# A helical minibinder on a bacterial nucleotidyltransferase domain

The surface covered by the binder combined charged and nonpolar helical faces, acidic strand residues and a largely hydrophobic C-terminal tail. It belonged to a bacterial polymerase beta nucleotidyltransferase domain-containing protein.

Target sequence: MEQLKNIAKKYGITLIYLFGSQAKNGVAYLYDRSYRVKKRSDLDIGVVFKNFPINAKEKIKIYEELYTDLALLFDPFEIDLIFLQEINPLLQLEAIKGFAIYVEDEIFQEDYEELVMKKAEDLRFKKREFDKEVLEARKDGYFEIEL

The starting minibinder had 94 residues in four helices: SKLFREFKAQRRAVLKKMQADIAAGDNKSLQKNIKEATRILKSYMKRVPDNDYAGFQLLSREELAGLTDQEEQEKTFFKLVYYFQRAVAEEEAQ

Predicted structure:
């Protein structure tokens, strides 16, 4: 998509993913604007920047402007824009299992996805170790739910 | 923050529903509410910096679909409560 490529270049974005329950519909809509959107859940759009905006004020500005551009491109979808580099690796893993609709550099994509998978695996290992501790506490009767 | 306050309220409400499901032995309702708790978490995680304890609460689509056994559901509930309490404590300490 020419519009998608122009948006990516404007913001220094190297990868764009569609993921979640609306991802297939979002891809279909990109290739056929007559495609009728039947569901109203959010379309998850994940982006990866070449140079992640570290400054909080700059990040907010970029988010608002990029959101507006993508919302216009994907109208009438409700979109959910996510800066993948700042979120939990397990959620990044869900994104890379979706559809890569913009790839500036396939080598970068392979490296990024490999890193995400490694980080997610490391986090799942940590989780398994903590789960053992938690479940031992349950077994010992040291469990009281205070909600 | 308002976002964190809303997350806590939504999560606490679903945890109370799960607790009631366990007391009633309602496995189908419990599975549904575990899925809802995961949905609430994902919505929150999309907007906040990485937090290991929040990430520990995340269940994959495959894990949720396979979570039909009562003992595994109760273990999952226990873990979700534990990690939720830890995530709230860390956030409030900042």
């Amino acid at each position: 998509m020419e519009q998608l490529k122009n948006i990516a270049k404007k913001y220094g974005i190297t990868l764009i993913y569609l993921f979640g329950s609306q991802a297939k519909n979002g891809v279909a809509y990109l290739y056929d604007r007559s495609y009728r959107v039947k569901k109203r859940s959010d379309l998850d759009i994940g982006v990866v920047f070449k140079n992640f905006p570290i400054n909080a004020k700059e990040k907010i500005k970029i988010y608002e402007e990029l959101y507006t551009d993508l919302a216009l491109l994907f109208d009438p979808f409700e979109i959910d824009l996510i800066f993948l580099q700042e979120i939990n690796p397990l959620l990044q893993l869900e994104a890379i299992k979706g559809f890569a609709i913009y790839v500036e550099d396939e080598i970068f994509q392979e490296d990024y996805e490999e890193l995400v998978m490694k980080k997610a695996e490391d986090l799942r290992f940590k989780k398994r170790e903590f789960d053992k501790e938690v479940l031992e506490a349950r077994k010992d009767g040291y469990f009281e739910i205070e909600l | 923050s308002k976002l964190f306050r809303e997350f806590k309220a939504q999560r606490r409400a679903v945890l109370k529903k799960m607790q009631a499901d366990i007391a009633a032995g309602d496995n189908k309702s419990l599975q549904k509410n575990i899925k809802e708790a995961t949905r609430i978490l994902k919505s929150y995680m999309k907007r906040v910096p990485d937090n290991d304890y929040a990430g520990f609460q995340l269940l994959s689509r495959e894990e949720l679909a396979g979570l039909t056994d009562q003992e595994e559901q109760e273990k999952t509930f226990f873990k979700l409560v534990y990690y939720f309490q830890r995530a709230v404590a860390e956030e409030e300490a900042q």

All structures and outcomes here were computed, so they are a model's predictions of binding and not measurements. Each step applied mutations to the template, the best binder up to that point.

## Helix 4 and the neighbouring contacts

The first step put asparagine in place of Met45, phenylalanine in place of Arg47 and glutamine in place of Phe77, and predicted affinity was far lower. On helix 2, Met45 had rested against target Asn88 and Leu91 while Arg47 paired with target Asp80; on helix 4, Phe77 had covered target Ile145. The variant could not be placed reliably, perhaps because it gave up both nonpolar contact and a salt bridge.

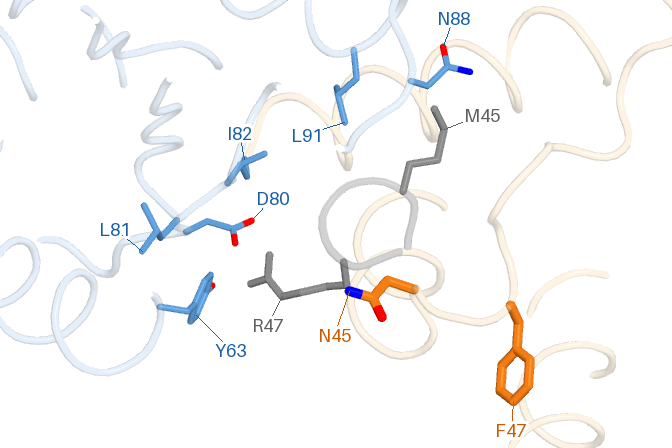
Asparagine and phenylalanine in place of Met45 and Arg47 near target Asp80, Asn88 and Leu91, with old side chains gray, new ones orange and target residues blue. Throughout, dashed lines are the polar contacts of just the one model drawn; the description keeps to bonds found in a majority of the models.

Tyrosines in place of both Glu71 and Phe78 had a strongly negative predicted effect. These helix 4 residues had shared target Arg138: Glu71 paired with its charge, while Phe78 lay against it and target Val134 and Phe143. No dependable complex emerged, and neither mutation could be blamed alone.

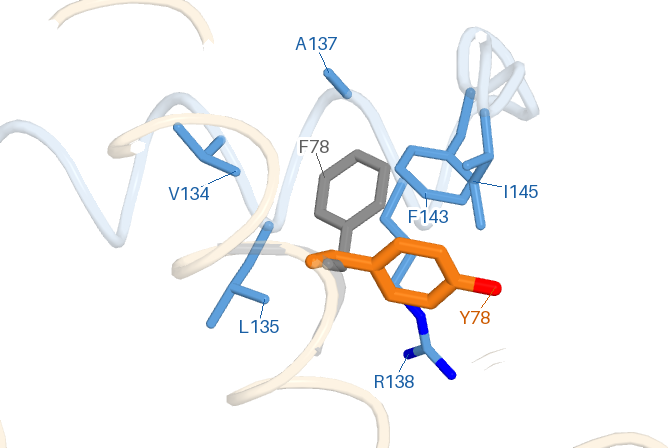
Tyrosine in place of Phe78, near target Val134, Arg138 and Phe143.

With only methionine in place of Phe78, predicted affinity fell steeply. The binding arrangement became uncertain, suggesting that a flexible nonpolar chain could not replace a flat ring among target Val134, Arg138 and Phe143.

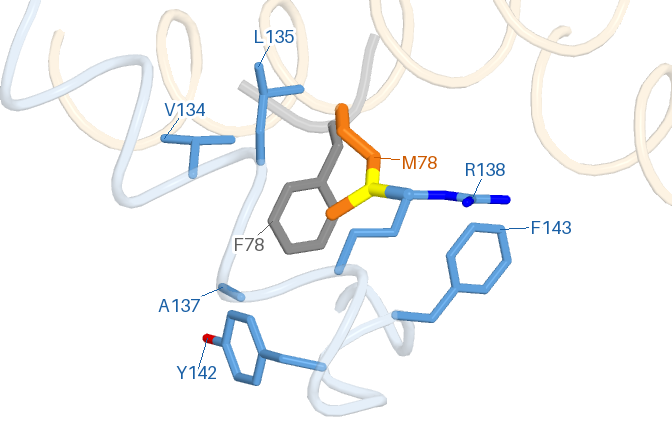
Methionine in place of Phe78, with target Val134, Arg138 and Phe143.

Glutamate in place of Asp50, alanine in place of Tyr82 and phenylalanine in place of Tyr83 gave much lower predicted affinity. The loop residue Asp50 had lain against target Ile87 and Asn88, sharing a backbone hydrogen bond with target Glu86. On helix 4, Tyr82 had covered target Val134, while Tyr83 met target Phe130 and hydrogen-bonded to target Asp131. Losing a ring or a hydroxyl may have mattered, but there was no trustworthy structure to check.

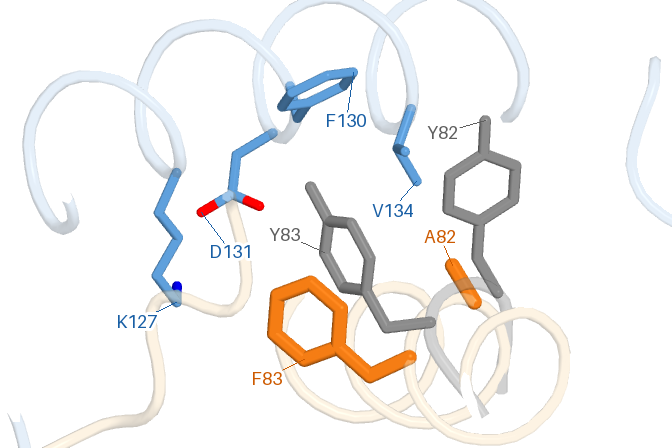
Alanine and phenylalanine in place of Tyr82 and Tyr83, near target Phe130, Asp131 and Val134.

The predicted effect of asparagine in place of Gln85 was sharply negative. This helix 4 residue had only grazed target Glu146, so its contacts did not explain why a shorter amide left the complex poorly defined.

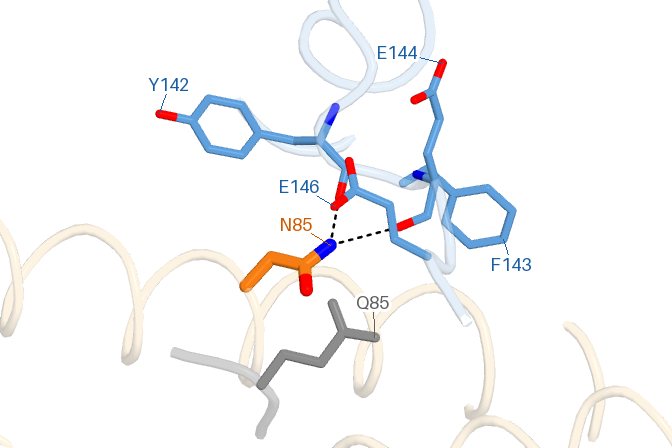
Asparagine in place of Gln85, beside target Phe143 and Glu146.

Serine in place of Ala9, with isoleucine in place of Tyr82, lowered predicted affinity greatly. Ala9, on helix 1, had no lasting target contact, whereas Tyr82 had met target Val134. The variant found no convincing placement; possibly the branched isoleucine suited the helix and that contact poorly.

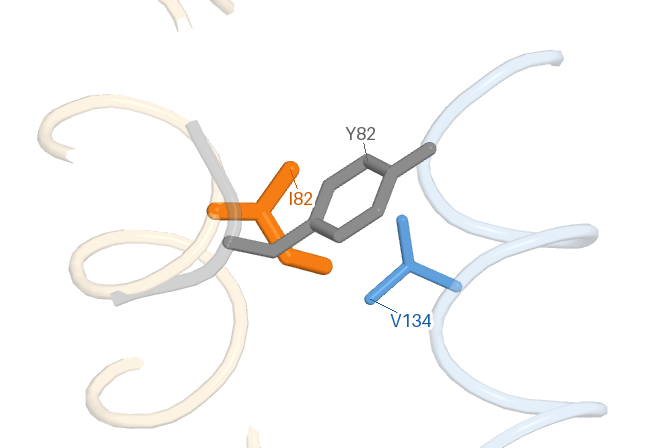
Isoleucine in place of Tyr82, beside target Val134.

Histidine in place of Tyr83 also had a large negative predicted effect. The binder's position became doubtful, and the smaller ring may have been unable both to cover target Phe130 and to reach target Asp131.

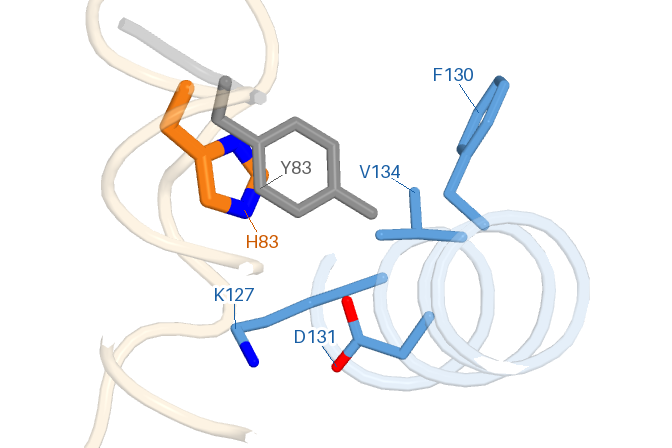
Histidine in place of Tyr83, near target Phe130 and Asp131.

Next came tryptophan in place of Lys16, tyrosine in place of Lys75 and isoleucine in place of Phe78, and predicted affinity was far lower. Lys16 on helix 1 had touched target Leu147, and Lys75 on helix 4 had touched target Leu135. The new contacts could not be established, but the result matched the other replacements of Phe78.

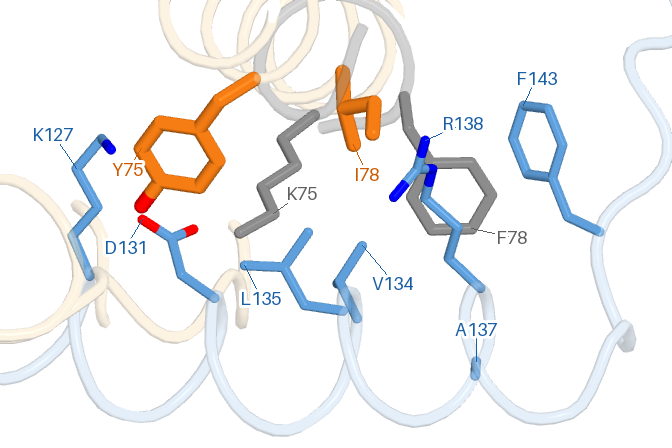
Tyrosine and isoleucine in place of Lys75 and Phe78, near target Leu135, Arg138 and Phe143.

For tryptophan in place of Phe56 together with histidine in place of Tyr83, the predicted effect was heavily negative. Phe56, on helix 3, had lain along target Lys126 and Lys127. The complex was again uncertain, as with the histidine alone, so little could be learned about the tryptophan.

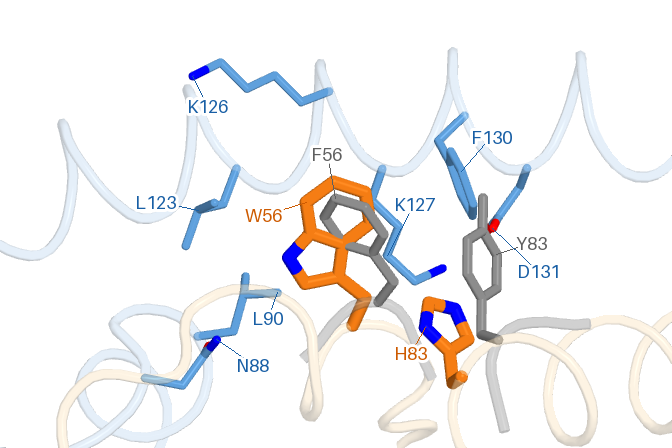
Tryptophan and histidine in place of Phe56 and Tyr83, near target Lys126, Lys127 and Phe130.

Alanine in place of Asp50 and proline in place of Phe77 left predicted affinity much lower. Alanine shortened the side chain beside target Ile87 and Asn88, while proline removed the ring on target Ile145 and probably disturbed helix 4. No reliable arrangement resulted, and the starting design remained the template.

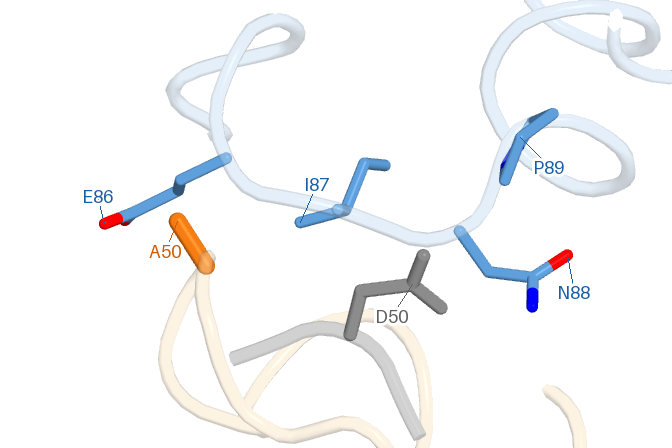
Alanine in place of Asp50, beside target Glu86, Ile87 and Asn88.

## Helix 3 and the facing target helix

Arginine in place of Tyr53 gave higher predicted affinity, and this variant became the template. Tyrosine had brushed target Phe130, and arginine brushed target Asn88 and Leu123 instead. Such faint contacts did not explain the gain.

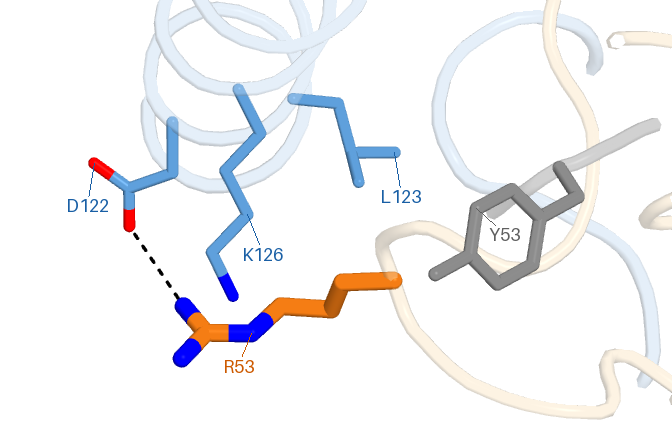
Arginine in place of Tyr53, near target Asp122, Leu123 and Lys126.

Tyrosine in place of Arg53, threonine in place of Ser60 and tyrosine in place of Arg61 had a strongly positive predicted effect, and all were carried forward. The binder shifted, seating the restored Tyr53 on target Phe130. Thr60 only grazed target Lys127, and Tyr61 made no persistent contact. Binder Asn51 gained a backbone hydrogen bond to target Asn88, while binder Asp52 met target Leu123 and paired with target Lys126. In exchange, binder Arg11, Gln57 and Glu71 lost contacts with target Glu146, Lys127 and Arg138, respectively.

This template differed from the start only at positions 60 and 61. One or both of those mutations therefore seemed to favor the new seating indirectly.

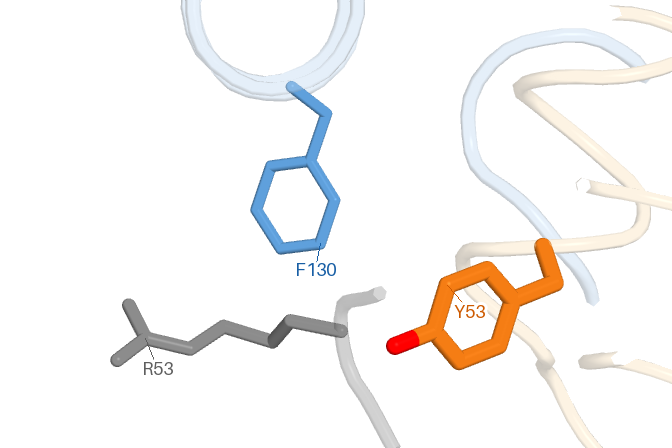
Tyrosine in place of Arg53, beside target Phe130.

## The periphery and the target's tail

Glutamate in place of Gln10 left predicted affinity about the same and was not kept. Neither side chain engaged the target steadily from this helix 1 position, so the added charge presumably had no partner there.

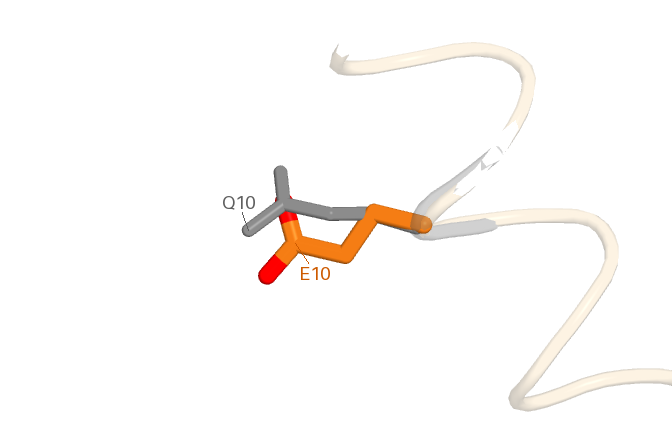
Glutamate in place of Gln10, with no target residue near enough to draw.

With alanine in place of Ser29 and leucine in place of Ala87, the predicted effect was positive, and both entered the template. Neither position, on helices 2 and 4 respectively, held a target contact before or after. Elsewhere, binder Lys46 settled against target Leu91, and binder Gln85 against target Phe143. Better helix stability or internal packing may have been responsible, though the two mutations were not tested separately.

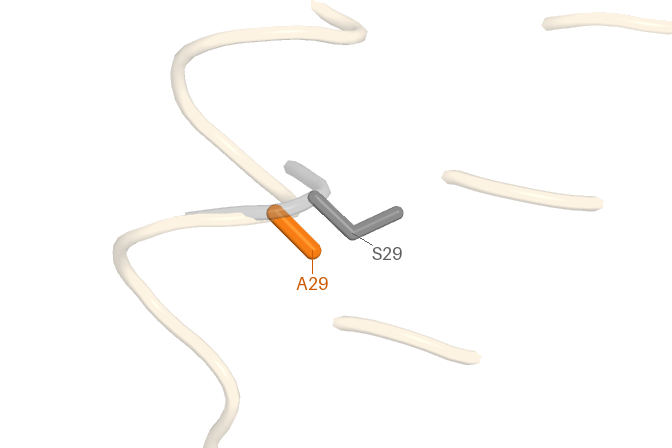
Alanine in place of Ser29, with no target residue close enough to show.

Phenylalanine in place of Leu15 had an essentially neutral predicted effect. On helix 1, leucine had nestled against target Leu147, which the larger ring merely skimmed. Extra bulk apparently offered nothing, and leucine stayed.

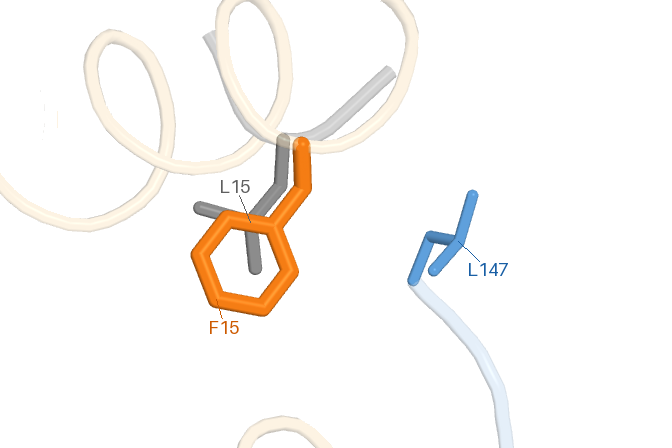
Phenylalanine in place of Leu15, beside target Leu147.

Lysine in place of Arg11 and glutamine in place of Leu15 scarcely changed predicted affinity, and the template was retained. Position 11 lost its faint touch on target Leu147, and position 15 loosened its contact with the same residue. Binder Gln19 now lay against that leucine, perhaps compensating, while binder Gln85 lost its packing against target Phe143.

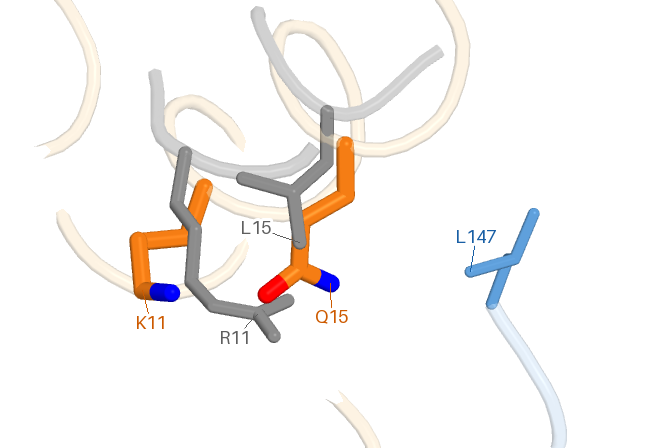
Lysine and glutamine in place of Arg11 and Leu15, near target Leu147.

## The whole interface

The best design carried Ala29, Thr60, Tyr61 and Leu87, and its predicted affinity was far higher than that of the start. Its interface was modelled with confidence, although none of these mutations made a substantial target contact.

Final sequence: SKLFREFKAQRRAVLKKMQADIAAGDNKALQKNIKEATRILKSYMKRVPDNDYAGFQLLTYEELAGLTDQEEQEKTFFKLVYYFQRLVAEEEAQ

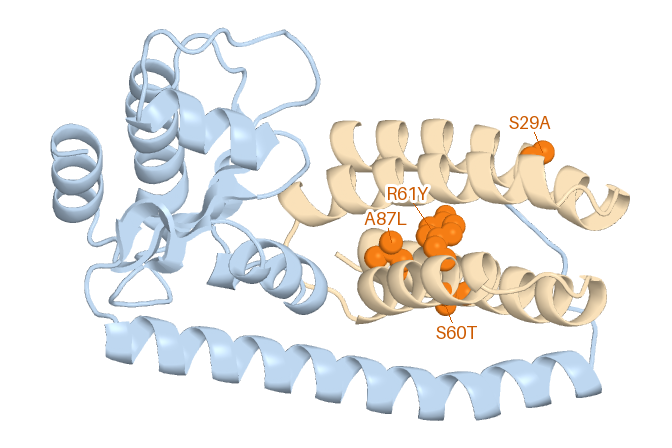
The final complex, with the target pale blue, the binder pale orange and side chains differing from the start as orange spheres.

The predictions favored an aromatic face on binder helix 4. The clearest cases were phenylalanine at 78, against target Val134, Arg138 and Phe143, and tyrosine at 83, covering target Phe130 and hydrogen-bonding to target Asp131. Glutamine was preferred to asparagine at 85, where it finally reached target Phe143 and the backbone of target Glu146. Support for binder Phe77, Tyr82, Met45, Arg47 and Asp50 came only from combined mutations.

In the favored arrangement, binder Tyr53 and Phe56 also met target Phe130, and the binder loop hydrogen-bonded to target Glu86 and Asn88. Complementary charges accompanied this packing: binder Lys42, Lys46 and Arg47 paired with target Glu94, Asp44 and Asp80, and binder Asp52, Glu62 and Glu63 with target Lys126, Arg124 and Lys127.

Binder positions 10, 11 and 15 tolerated the mutations tried. Overall, the predictions favored adjusting residues outside the main contacts, while avoiding replacement of the helix 4 aromatics or shortening of Gln85.